Client: My target is an uncharacterized protein from the glnII region of Streptomyces viridochromogenes: MEIWINPACSKCRSAVQLLDAEGADYTVRRYLEDVPSEDEIRQVLDRLGLEPWDITRTQEAEAKELGVKEWARDASARDQWIKALAEHPKLIQRPIITADDGTAVVGRTDEAVRDALSR

The starting minibinder is: SKEERRLRRKIREFKAELERIIKEIRKRVAKKHGGDINSKAFMRDQIREGYKALPEFQKRYPDPKIAIMLYPKGNGLEIDVVPKEKDDDDQ

The predicted pose of the binder on its target:
Amino acid sequence: MEIWINPACSKCRSAVQLLDAEGADYTVRRYLEDVPSEDEIRQVLDRLGLEPWDITRTQEAEAKELGVKEWARDASARDQWIKALAEHPKLIQRPIITADDGTAVVGRTDEAVRDALSR
Amino acid sequence: SKEERRLRRKIREFKAELERIIKEIRKRVAKKHGGDINSKAFMRDQIREGYKALPEFQKRYPDPKIAIMLYPKGNGLEIDVVPKEKDDDDQ
């Protein structure tokens, strides 16, 4: 199990606390310091079963500056979104938990974190 | 800014003290386990002791602008001390 963490984010801290309480074995990826490549983002999107616009924090100043709300949300713009997430990792929704079965969830609720543990 | 410099200094001070606490926990737990630092039981005990110590630290040194995250790394505990984000909810 791997979890993508921003320590400043309360949802990330809550997810880690729950994992520790359940005795889970996991590794931490500090994705703002150890920035994911475009290929890693493609892989995590596949594991999530989501598209890049589903995990973009559109309220961030960088998202507003880029104008991401005006971008198409289909195959024609998909690489544009992925490139933006790699160049501006603050835009990535967190935490992202990759479960032991190789699937992933966005772990922003206790239910989502427990779901990842059951996989 | 002057406020940012004060926060960074406080973060460094918090990190230094928490690292001392983590080191002391490791010593105490290692002694309890007879020097066996490679077991899951050793790691579990460190985590338990860390989650006892962290609330006490936060009560003694409260700061609403500082986030502290404790997690396992290797056979020890890692601590992050960072400024809190204001907009952690939804998005």

How does it sit?

Consultant: Every structure and binding outcome here is computed, not measured. The binder's first strand lays Met69 against target Ile5, Pro7, Arg13 and Val16, while its second pairs Asp80 with target Arg30. Tyr51, on its second helix, hydrogen-bonds to target Asp20, and its acidic tail reaches target Arg94.

Client: After Glu85Tyr, does the binder attach better?

Consultant: No, it is predicted to attach about as before. In the tail, Glu85 hydrogen-bonds to target Asn6 and Ala8 and forms a salt bridge with Arg94; tyrosine finds no lasting partner. Those links therefore seem dispensable. The parent sequence, our best so far, stays unchanged.

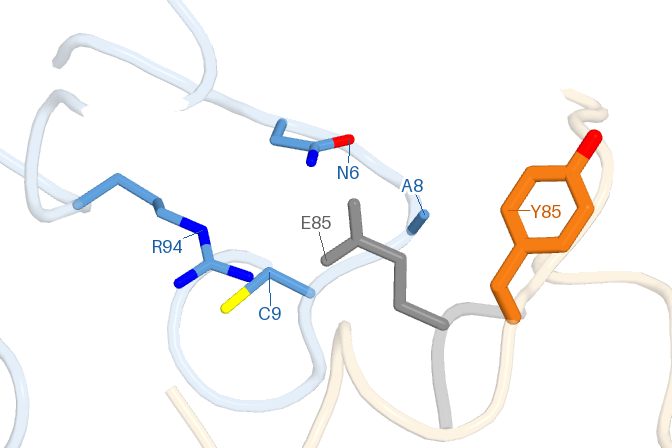
Glu85Tyr, old side chain gray and new orange, with target Asn6, Ala8, Cys9 and Arg94 in blue. Dashes in these pictures mark polar contacts in a single prediction; some don't hold up in repeat predictions, and the text doesn't count them.

Client: Is binding lost with Ala16Lys+Met69Ala+Asp80Glu?

Consultant: No, predicted binding is preserved, and the parent sequence stays. Ala69 touches only target Arg13, but binder Tyr71 picks up target Ile5 and Val16, perhaps compensating. Glu80 keeps the bridge to target Arg30, and position 16 lies outside the interface.

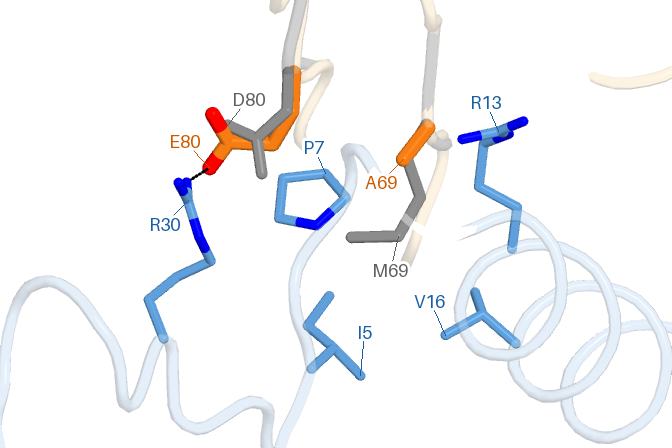
Met69Ala and Asp80Glu with target Ile5, Pro7, Arg13, Val16 and Arg30.

Client: Does Arg60Lys strengthen or weaken the complex?

Consultant: Neither, in the prediction, so it is not kept. This second-helix position stays positive, and neither side chain holds on to the target.

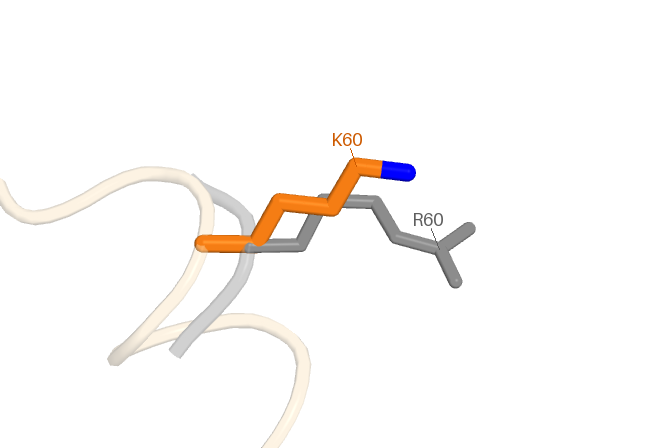
Arg60Lys, with no target residue near enough to show.

Client: Is binding enhanced by Asp80Leu?

Consultant: Yes, predicted binding is enhanced, and Leu80 enters the parent sequence. It retains contact with target Pro7 and rests against Arg30 instead of forming a salt bridge. Proline's ring and arginine's hydrocarbon stem offer nonpolar surface, which plausibly suits leucine better than a charge that must shed water.

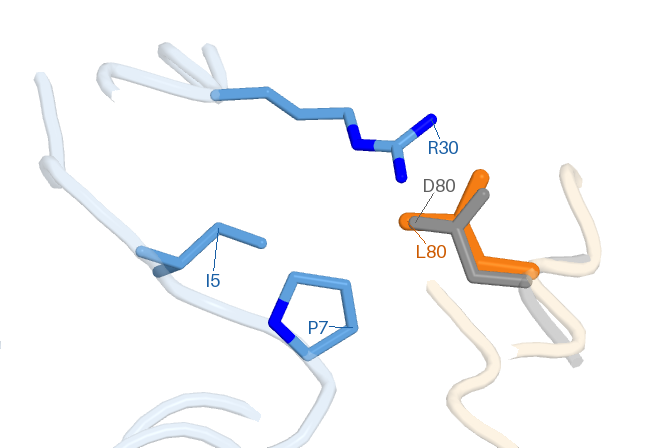
Asp80Leu with target Ile5, Pro7 and Arg30.

Client: Should Gln58Tyr+Pro72Lys+Leu80Glu be considered a downgrade?

Consultant: No, it is a predicted lateral move, and is not kept. Glu80 restores the bridge to target Arg30. On the first strand, Lys72 trades proline's packing for hydrogen bonds to target Asp20, Ala24 and Tyr26 and a salt bridge with Asp25, possibly offsetting the loss of leucine. Position 58 stays clear of the target.

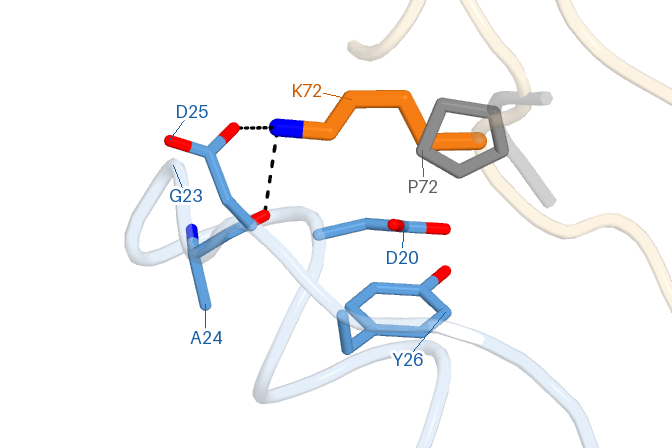
Pro72Lys with target Asp20, Ala24, Asp25 and Tyr26.

Client: How would Phe14Tyr+Gln58Lys+Leu70Met change the interaction?

Consultant: It is expected to strengthen it, and all three are carried forward. Helix positions 14 and 58 have no stable target partner, and strand position 70 only grazes target Val16 and Asp20 either way. Binder Lys40 regains a salt bridge to target Asp25, and binder Glu85 its backbone bond to target Ala8. The effect may be indirect, and no single mutation can be credited.

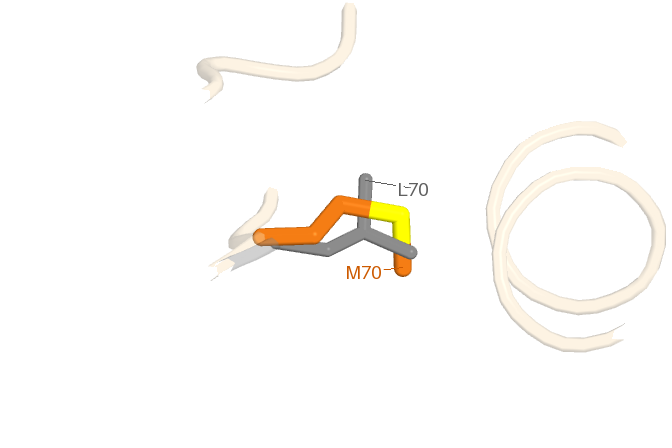
Leu70Met, with no target residue close enough to draw.

Client: Does the binder attach better after Tyr61His+Lys65Asp+Met69Leu?

Consultant: Yes, slightly better in the prediction, making this the parent sequence. Leu69 keeps nonpolar contact with target Pro7, Arg13 and Val16 but gives up Ile5. Loop positions 61 and 65 remain off the interface, so the contacts do not explain the small gain.

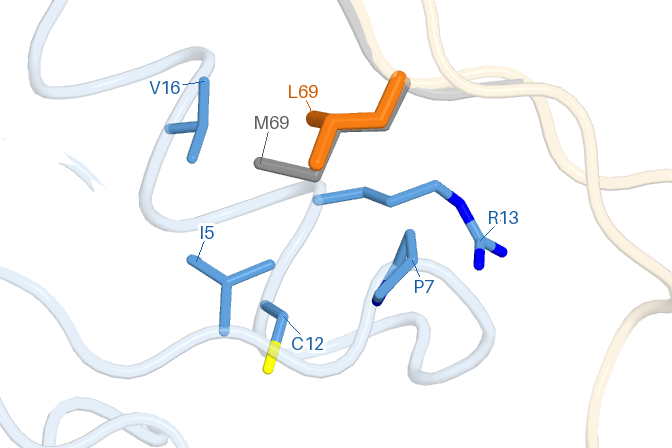
Met69Leu with target Ile5, Pro7, Arg13 and Val16.

Client: Is binding lost with Ala67Ser+Pro83Ile+Glu85Val?

Consultant: Yes, predicted binding declines sharply, so the parent sequence stands. Ser67 adds hydrogen bonds from the first strand to target Pro7 and Arg13, position 83 still just brushes target Ala8, and Val85 loses glutamate's polar links. Losing those was harmless with Glu85Tyr, so the branched side chains or the missing proline may alter the start of the tail, though this step cannot separate the causes.

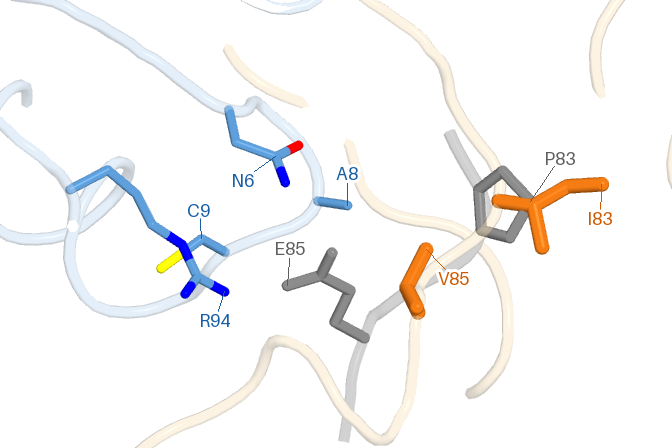
Glu85Val and Pro83Ile with target Asn6, Ala8, Cys9 and Arg94.

Client: Does Ala67Ser+Ile68Asp+Glu85Tyr strengthen or weaken the complex?

Consultant: It does neither in the model, and is set aside. Ser67 again bonds to target Pro7 and Arg13, position 68 stays at the margin, and Tyr85 has no lasting partner. This suggests the previous decline involves Pro83Ile, Glu85Val or the combination, rather than serine alone.

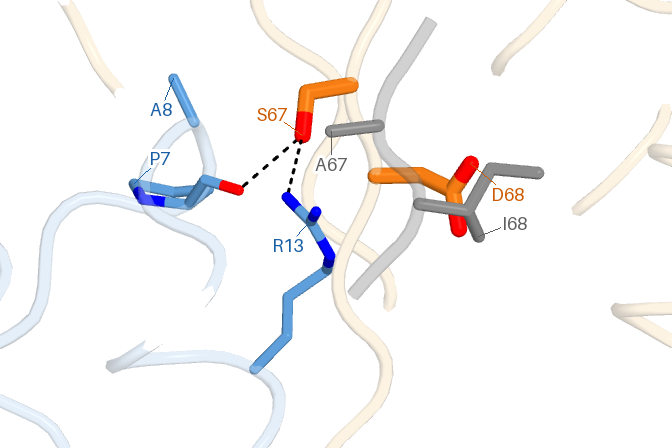
Ala67Ser and Ile68Asp with target Pro7, Ala8 and Arg13.

Client: Is binding enhanced by Leu69Met?

Consultant: No, computed binding is essentially unaltered, so Leu69 stays. Methionine reaches target Ile5 again, alongside Pro7, Arg13 and Val16, but either hydrophobic side chain seems to serve this patch.

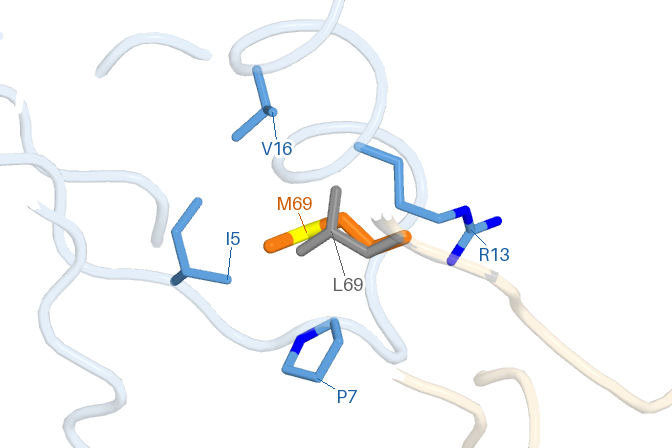
Leu69Met with target Ile5, Pro7, Arg13 and Val16.

Client: Is Ile25Val+Ile37Val+Lys73Ala a downgrade?

Consultant: Yes, a predicted downgrade, and it is dropped. These positions, in the first helix, a loop and the first strand, make no consistent target contact before or after, leaving the result unexplained. Smaller side chains might support the binder's own fold less well.

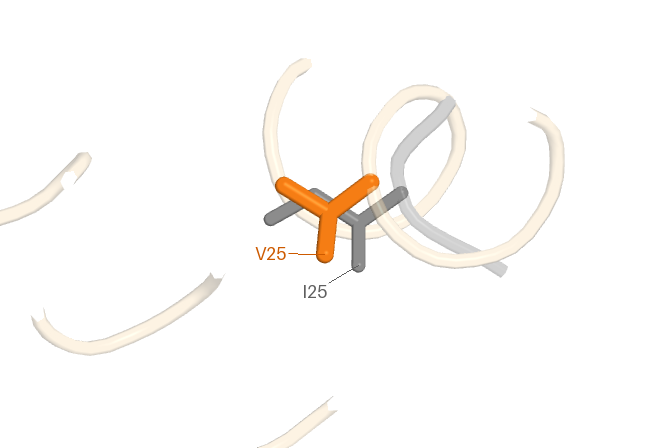
Ile25Val, with no target residue near enough to show.

Client: How would Pro72Lys alone change the interaction?

Consultant: It likely wouldn't, by the prediction, and Pro72 remains. Lysine keeps proline's contact with target Tyr26 and adds hydrogen bonds to that residue and target Ala24. Such bonds may merely replace ones made with water.

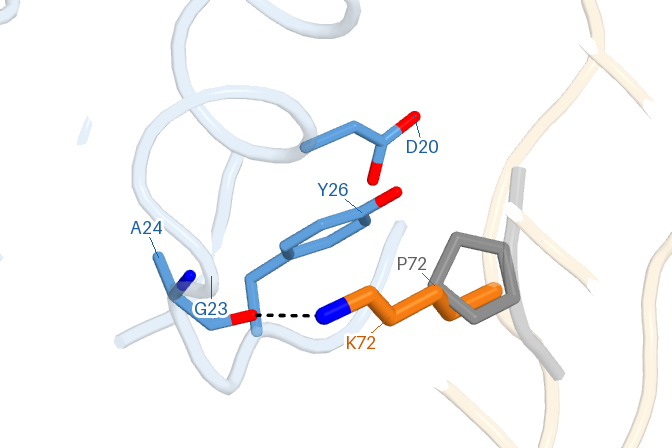
Pro72Lys with target Asp20, Gly23, Ala24 and Tyr26.

Client: Does the binder attach better after Lys40Asn?

Consultant: No, modelled attachment is about as before, so lysine stays. Its salt bridge from the second helix to target Asp25 comes and goes between designs and is not steady in this parent sequence. Asparagine has no partner either, so little seems at stake.

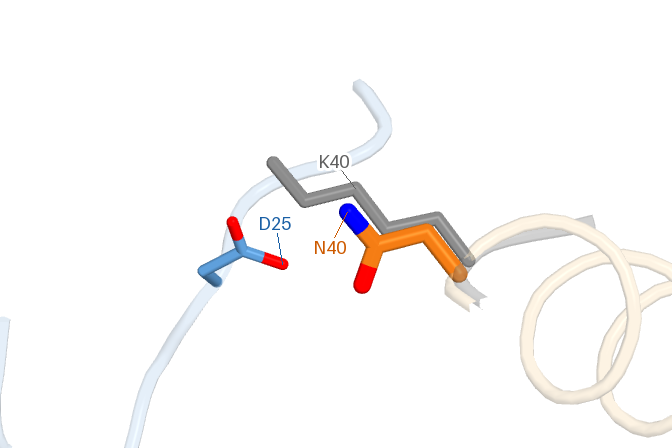
Lys40Asn with target Asp25.

Client: Is binding lost with Asp88Trp?

Consultant: No, it is predicted to be preserved, and the parent sequence is unchanged. This tail position exchanges salt bridges with target Arg57 and Arg94 for packing against target Arg57, Gln59 and Glu60. Binder Asp89 takes over the Arg57 bridge, which may cushion the change.

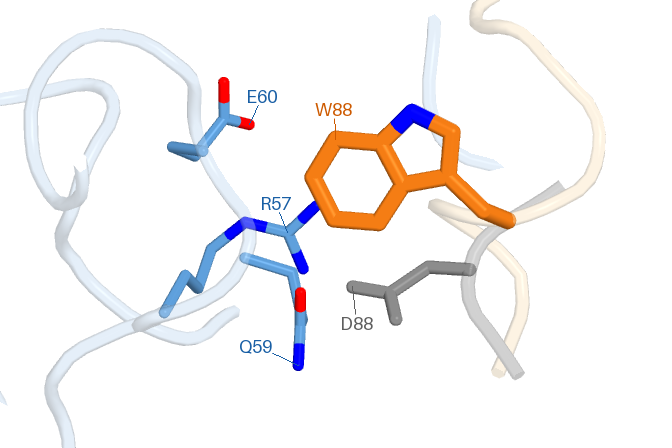
Asp88Trp with target Arg57, Gln59 and Glu60, the old binder overlaid on the new pose.

Client: Does Ile47His+Ala67Ile+Asp88Ser strengthen or weaken the complex?

Consultant: It weakens the modelled complex greatly, and is discarded. On the second helix, His47 gains a hydrogen bond to target Asp20, which isoleucine only skims. Ile67 puts more bulk against target Arg13, and Ser88 loses aspartate's salt bridges. The binder shifts, with Tyr51 losing its bond to target Asp20 and Val82 leaving target Pro7. That shift may explain the decline, but no one mutation can be blamed.

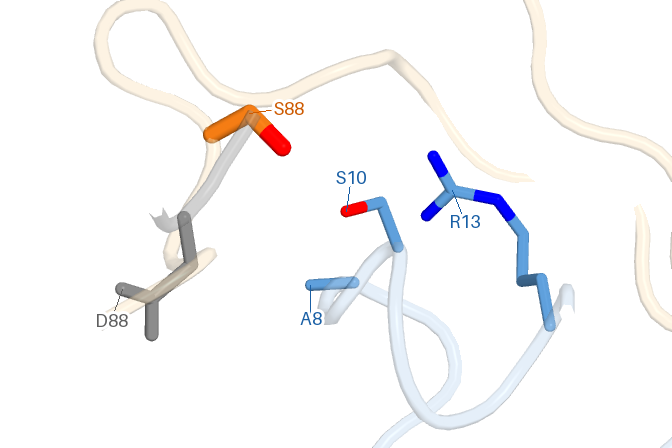
Asp88Ser with target Ala8, Ser10 and Arg13, the old binder overlaid on the new pose.

Client: Is binding enhanced by His61Tyr+Met70Leu+Leu80Glu?

Consultant: No, predicted binding is diminished, and the parent sequence holds. Position 61 stays off the interface and 70 at its edge. Glu80 touches target Pro7 and bridges to Arg30, while binder Tyr51 loses contact with target Gln17. This fits a preference for leucine at 80, although the two reversions may contribute.

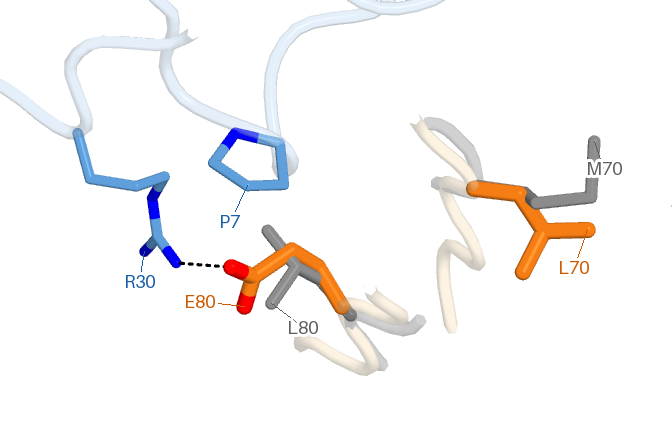
Leu80Glu and Met70Leu with target Pro7 and Arg30.

Client: Which design comes out best?

Consultant: The one carrying Phe14Tyr+Gln58Lys+Tyr61His+Lys65Asp+Met69Leu+Leu70Met+Asp80Leu, predicted to bind far better than the start, with a confidently modelled interface: SKEERRLRRKIREYKAELERIIKEIRKRVAKKHGGDINSKAFMRDQIREGYKALPEFKKRHPDPDIAILMYPKGNGLEILVVPKEKDDDDQ

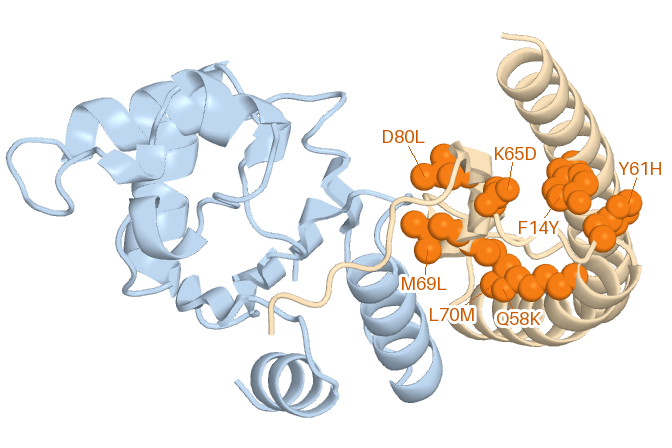
The final complex, target pale blue and binder pale orange, with side chains that differ from the start as orange spheres.

Client: What does this target want from a binder?

Consultant: The predictions favor a largely nonpolar strand face. Binder Leu80, against target Pro7 and Arg30, is the only gain traced to a single mutation. Leucine or methionine at 69 covers target Pro7, Arg13 and Val16. Around them, binder Ala67, Tyr71, Pro72 and Val82 meet target Arg13, Val28, Tyr26 and Pro7 respectively, while binder Tyr51 hydrogen-bonds to target Asp20.

In the tail, Glu85 and Asp88 complement target arginines, though Tyr85 or Trp88 is tolerated, and extra hydrogen bonds from 67 or 72 bring no evident gain. The predictions argue against returning an acid to 80, trimming 25, 37 and 73 together, and above all the combinations Ala67Ser+Pro83Ile+Glu85Val and Ile47His+Ala67Ile+Asp88Ser.